Side-chain swaps in a nanobody against an archaeal zinc ribbon protein

The nanobody covers a surface made mostly of loops on its target, an archaeal ChsH2 rubredoxin-like zinc ribbon domain-containing protein. One loop presents prolines, two phenylalanines and exposed backbone, while a nearby strand offers a tyrosine. All structures here are computer models, and every effect on binding is predicted from them rather than measured.

Target sequence: MNFDTELENGNFIVAECKHCQKIVWPPSDFCNKCFRDVSWRKGAHEGKIIEFSRKNDSYFCLIEIEKSIRLIGKLSRGIPVEGQQVKIEKCGIENKNYNFEISLL

Starting nanobody: QVQLQESGGGLVQAGGSLRLSCAASGRTFGLVNMGWFRKAPGKEREFVAAINSDDGGIYYADSVKGRFAFSRDNAKNTVYLQMNSLKPEDTAVYYCVAKVIVLTSGGTPIAYVYWGQGTQVTVSS

The two are predicted to dock like this:
Amino acid sequence: MNFDTELENGNFIVAECKHCQKIVWPPSDFCNKCFRDVSWRKGAHEGKIIEFSRKNDSYFCLIEIEKSIRLIGKLSRGIPVEGQQVKIEKCGIENKNYNFEISLL
Amino acid sequence: QVQLQESGGGLVQAGGSLRLSCAASGRTFGLVNMGWFRKAPGKEREFVAAINSDDGGIYYADSVKGRFAFSRDNAKNTVYLQMNSLKPEDTAVYYCVAKVIVLTSGGTPIAYVYWGQGTQVTVSS
Repeated sequence: MNFDTELENGNFIVAECKHCQKIVWPPSDFCNKCFRDVSWRKGAHEGKIIEFSRKNDSYFCLIEIEKSIRLIGKLSRGIPVEGQQVKIEKCGIENKNYNFEISLL
Repeated sequence: QVQLQESGGGLVQAGGSLRLSCAASGRTFGLVNMGWFRKAPGKEREFVAAINSDDGGIYYADSVKGRFAFSRDNAKNTVYLQMNSLKPEDTAVYYCVAKVIVLTSGGTPIAYVYWGQGTQVTVSS
């Protein structure tokens, strides 16, 4: 399973260590702790806002998913509040960076 | 980019010893793991030993525990694998592997894994 390929196809997947049973973030074929193999599964799409900043007419939010994944999502509609629940609507790769679009729940 | 250079492989009789070395160079900021994997003909690549840079923990495959000793010098960009009590089953190409995590300009971290060219270890009966 290749994270970049799946993300380009709009699929958010998550690595778990086969030995430690913990989520591996950032995603990789090897665990951050013990360097052992991982298994891949569909990642949760719901998370919460940790912090945010405004750029032009959009907000960029640091969100937490599954308590151990942190990523930046673009919010095009609404005004974010810290702690607010969000959902990943789209994901992909743009200009060699991971790209996530989110909506408020 | 990280470059990994292995050395120390060779031919040895069963029961003997070898010491593998791996030097990492290039952009080593964010290095989180260094370790050894091996590939024998007809088998899948398998984990041998690794160190976690954060807590210094060293991990071994069950098949090598008590026989192999992993170490790192003070520079922390060079690791060693002391292989004792070698068995014919240890015959393989041994690869040094390094994992680096970097924070992108977009704030999302990315993991990179680098592999050395490998060094042959052959254990004769």

Numbering runs sequentially along each chain, without an antibody scheme. Initially, the binder's framework and binding loops (CDRs) surround target Phe30 and Phe35, and CDR3 extends across target Pro26 to Tyr98. Each variant makes one swap in the parent sequence, the best nanobody so far.

Valine in place of Lys99, in CDR3, is predicted to be deleterious. Lysine hydrogen-bonds to target Asn32 and the Phe30 backbone while resting against Phe35. Valine touches both phenylalanines but loses Asn32, so it may be too short for this site.

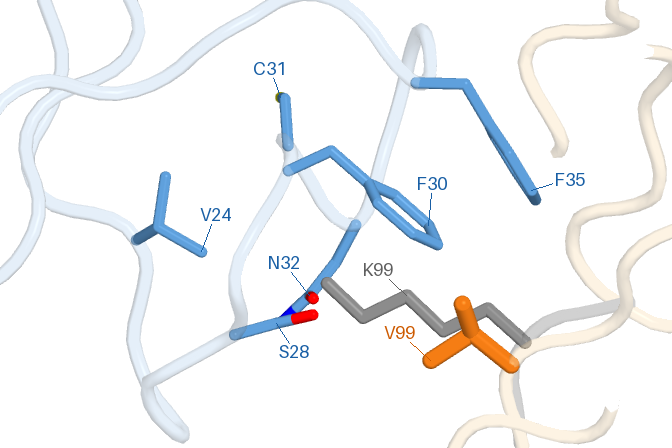
Valine (orange) in place of Lys99 (gray), with target Phe30, Asn32 and Phe35 in blue. Here and below, any dashes link polar atoms that lie close in one sampled model; the discussion ignores those that don't recur across predictions.

Tyrosine in place of Ile110, also in CDR3, is predicted to be neutral. It preserves the contact with target Tyr98 and adds a hydrogen bond to the Lys96 backbone, yet the extra bond brings no evident gain.

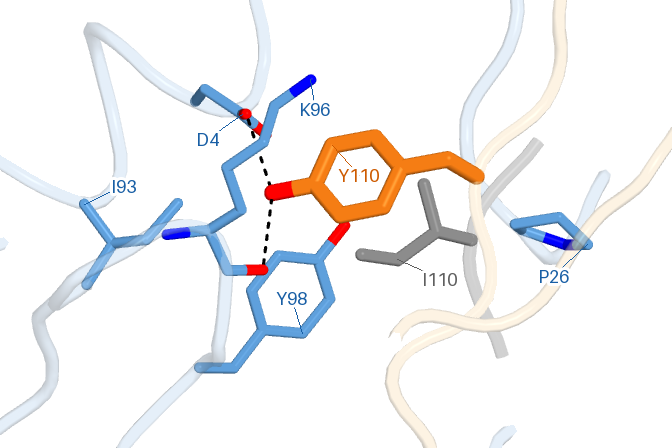
Tyrosine in place of Ile110, near target Asp4, Lys96 and Tyr98.

With leucine in place of Gly106, the prediction is again neutral. Either residue at this CDR3 position only grazes target Ile72, and the loss of binder Thr108's contact with target Tyr98 appears tolerable.

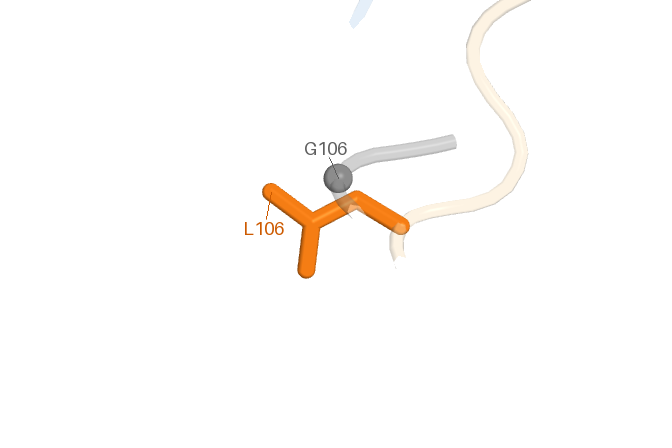
Leucine in place of Gly106, with no target residue close enough to draw.

In CDR1, serine in place of Asn33 is predicted to be harmless. Asparagine bonds to the target's Asn32 backbone and lies against Phe35, whereas serine merely brushes that ring. Binder Phe47 and Tyr60 also lose target Arg36, and binder Val97 loses target Phe35. The contacts do not explain why this costs so little.

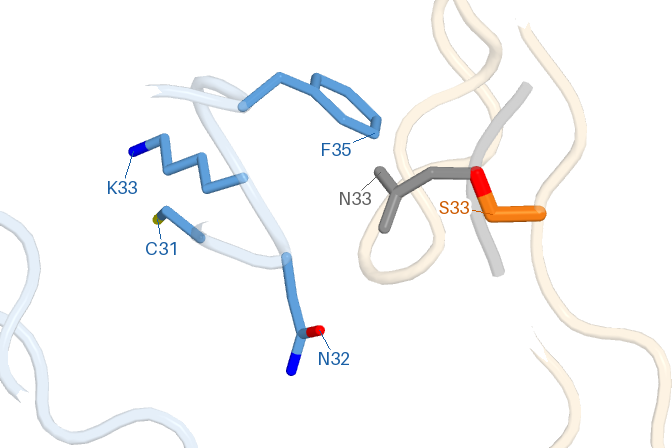
Serine in place of Asn33, near target Asn32 and Phe35.

Lysine in place of Asn52, in CDR2, is predicted to be severely harmful. Asparagine hydrogen-bonds to the backbone of target Asn32 and Lys33, an arrangement that a long, charged side chain probably cannot reproduce. The variant yields no reliable bound structure, so its contacts are unknown.

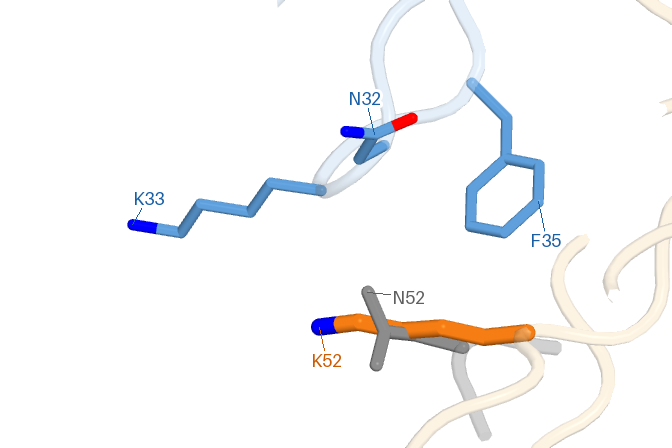
Lysine in place of Asn52, near target Asn32, Lys33 and Phe35.

Back in CDR3, asparagine in place of Pro109 is predicted to be harmful. Both residues sit against target Pro26, so the contacts offer no explanation. Proline restricts the backbone and may help hold the loop in shape.

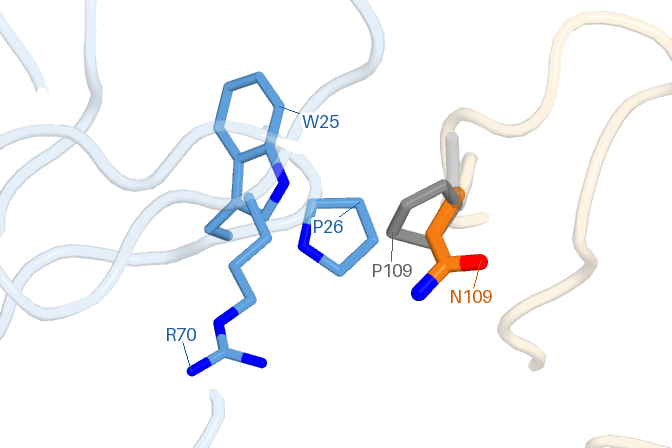
Asparagine in place of Pro109, near target Trp25 and Pro26.

Arginine in place of Ile110 is predicted to be beneficial, and this variant replaces the starting design as the parent sequence. Arginine retains isoleucine's contact with target Tyr98, lies along Lys96 while bonding to its backbone, and forms a salt bridge with Asp4 on a target helix. Binder Thr104 and Thr108 also gain contacts along target residues 96 to 98. Since tyrosine makes a similar backbone bond without benefit, the charge pairing and closer loop fit are likelier explanations.

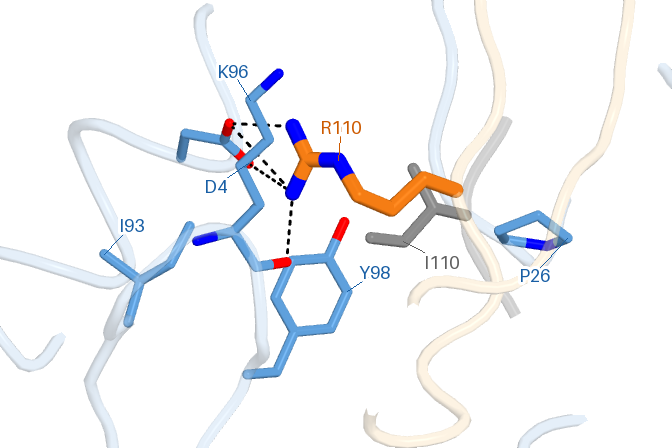
Arginine in place of Ile110, near target Asp4, Lys96 and Tyr98.

Aspartate in place of Arg110 is predicted to be strongly deleterious. The binder can no longer be placed with confidence. Presumably a short, negative side chain forfeits arginine's reach and its salt bridge, and may repel target Asp4.

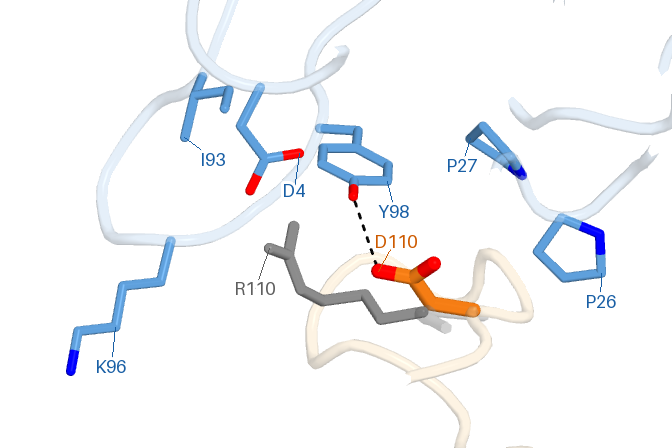
Aspartate in place of Arg110, near target Asp4, Lys96 and Tyr98.

The predicted effect of aspartate in place of Gly106 is neutral. Like glycine, it only skims target Asn97, suggesting that the charge has little to engage. Binder Thr104 and Thr108 lose contacts around target Lys96 and Asn97 at no apparent cost.

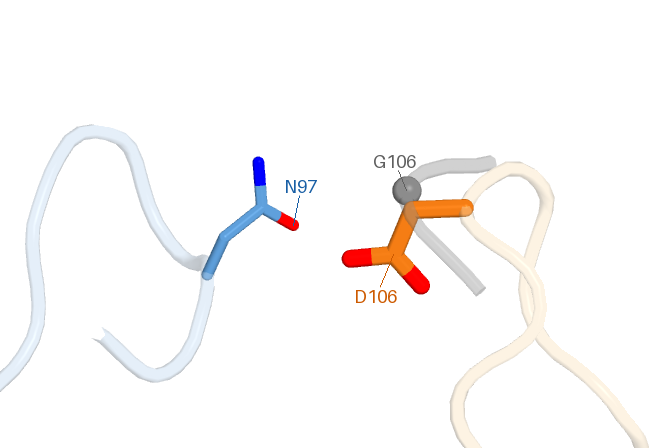
Aspartate in place of Gly106, near target Asn97.

Arginine in place of Thr108, in CDR3, is predicted to be harmful. Threonine fits against target Asn97 and Tyr98, hydrogen-bonding to the former and to the latter's backbone. Arginine hardly meets either, and binder Thr104 and Arg110 lose hydrogen bonds too. A compact side chain seems to let this stretch lie close to the target.

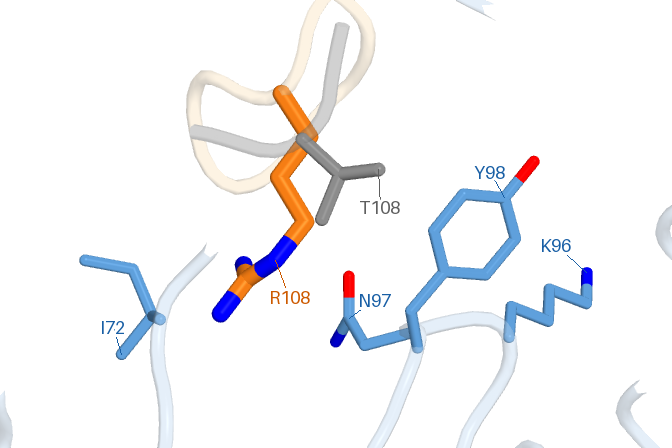
Arginine in place of Thr108, near target Asn97 and Tyr98.

Leucine in place of Ala111, further along CDR3, is predicted to be deleterious. Both touch target Pro26. Contacts appear with target Phe30 and Leu71, but others vanish, including binder Asn52's bond to the target Asn32 backbone. The swap may shift the wider interface unfavorably.

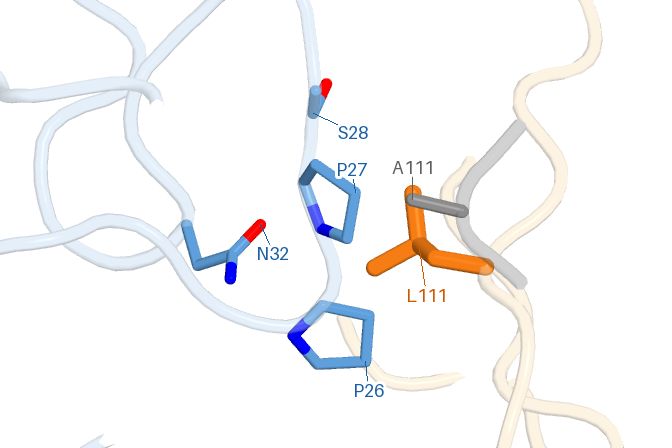
Leucine in place of Ala111, near target Pro26, Ser28 and Asn32.

For methionine in place of Gly106, the predicted effect is harmful. Contact with target Asn97 remains marginal, and the neighboring losses match those seen with aspartate, so the contacts leave the different outcomes unexplained.

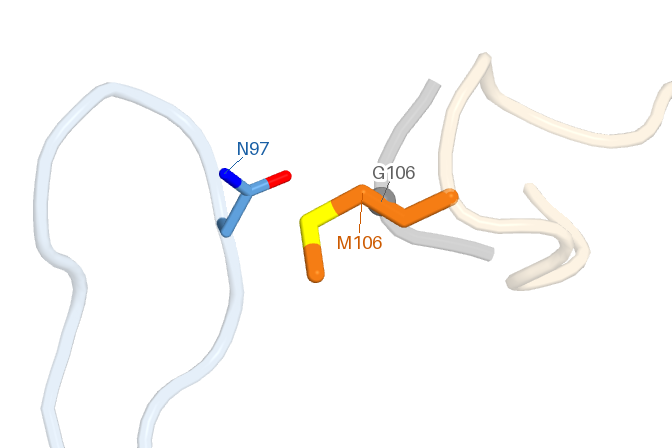
Methionine in place of Gly106, near target Asn97.

Valine in place of Ala111 is predicted to be highly deleterious. Target Pro26 stays in contact and binder Lys99 gains packing against target Phe30, but binder Thr104 and Thr108 lose contacts along target residues 96 to 98. The loop may be disturbed, though this hardly accounts for so large a penalty.

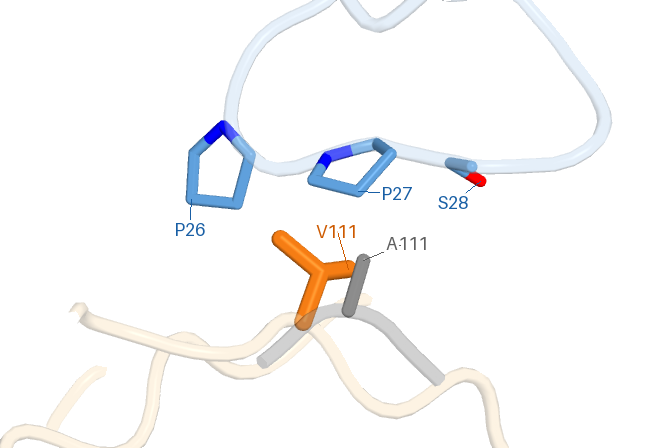
Valine in place of Ala111, near target Pro26, Pro27 and Ser28.

Methionine in place of Lys99 is predicted to be helpful, and it joins Arg110 in the parent sequence. Lysine's hydrogen bonds to target Ser28, Asn32 and the Phe30 backbone give way to packing against Phe30, Asn32 and Phe35. Binder Asn33 and Ile101 also settle against target Asn32, although binder Thr104 and Thr108 lose contacts. A long, uncharged side chain plausibly suits these aromatic surroundings while supplying the reach that valine lacks.

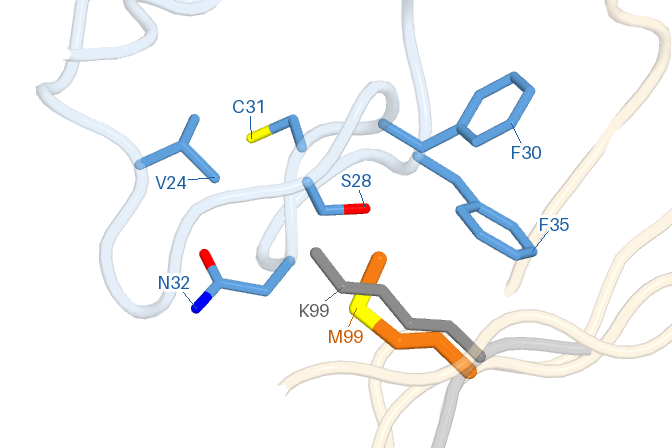
Methionine in place of Lys99, near target Phe30, Asn32 and Phe35.

Leucine in place of Asn33 is predicted to be beneficial and is carried forward. In the parent sequence, asparagine touches target Asn32 and Phe35 and bonds to the Lys33 backbone. Leucine gives up the bond and nestles against all three, perhaps extending the nonpolar cluster that includes binder Met99.

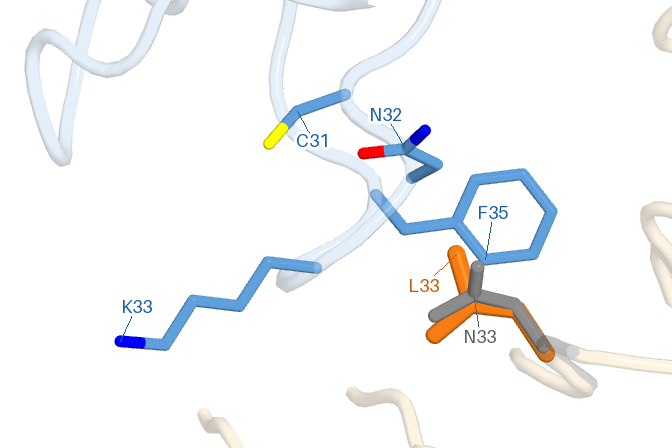
Leucine in place of Asn33, near target Asn32, Lys33 and Phe35.

Isoleucine in place of Ala111 is predicted to be harmless, but is not kept. Alanine now only brushes target Pro26, Pro27 and Ser28. Isoleucine meets Pro26, Ser28 and Asn32 more fully, a gain possibly offset by binder Val113 losing target Phe30. Because the parent sequence has changed, this is no direct comparison with leucine or valine.

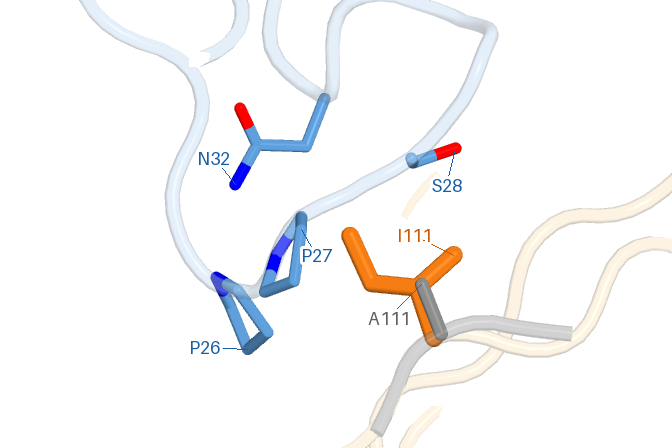
Isoleucine in place of Ala111, near target Pro26, Ser28 and Asn32.

With threonine in place of Leu33, the prediction is neutral, and leucine stays. Threonine keeps the contact with target Phe35 and trades leucine's other packing for a bond to the target Asn32 backbone. Binder Asn52 and Val113 gain contacts with target Lys33 and Phe35, respectively, which may compensate.

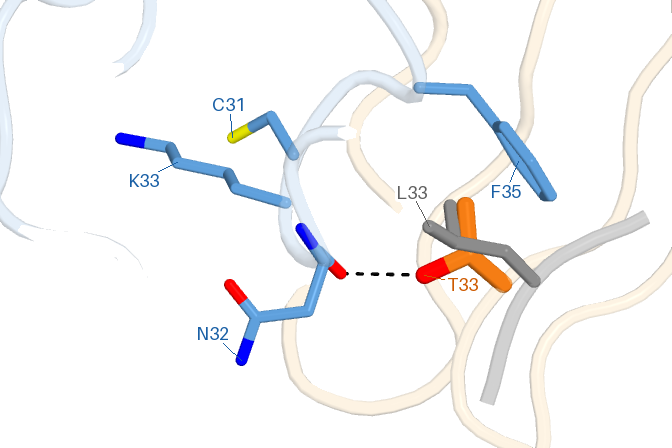
Threonine in place of Leu33, near target Asn32, Lys33 and Phe35.

The best design overall combines Leu33, Met99 and Arg110. Together these swaps are predicted to be strongly beneficial relative to the start, and the interface is modelled with confidence.

Final nanobody: QVQLQESGGGLVQAGGSLRLSCAASGRTFGLVLMGWFRKAPGKEREFVAAINSDDGGIYYADSVKGRFAFSRDNAKNTVYLQMNSLKPEDTAVYYCVAMVIVLTSGGTPRAYVYWGQGTQVTVSS

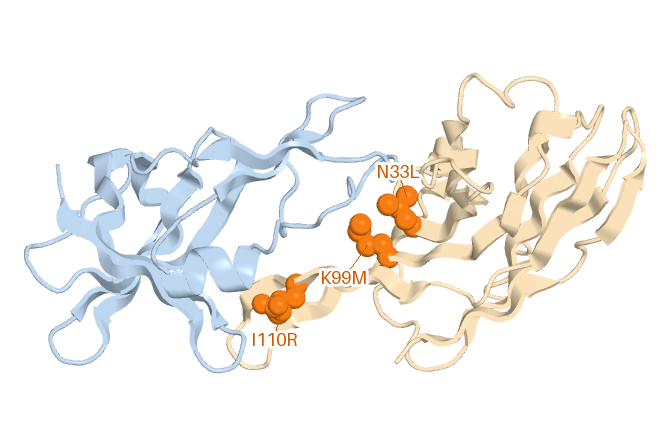
The final complex, with the target pale blue, the binder pale orange and the changed side chains as orange spheres.

The predictions favor a nonpolar cradle around target Phe30 and Phe35, built from binder Phe37, Phe47, Ala50, Val97, Val113 and Trp115. Binder position 99 does best with long, uncharged methionine, and position 33 accepts leucine or threonine. They also favor specific polar partners: binder Asn52 for the target loop's backbone, compact Thr108 beside the target strand, and positively charged Arg110 within reach of target Asp4.

In the binder, the choices predicted to cost most are lysine at 52, aspartate at 110 and valine at 111. Valine at 99, arginine at 108 and asparagine in place of Pro109 are also best avoided. Gly106 and Ala111 are safest left small, since none of the larger residues tried there improves predicted binding and several weaken it.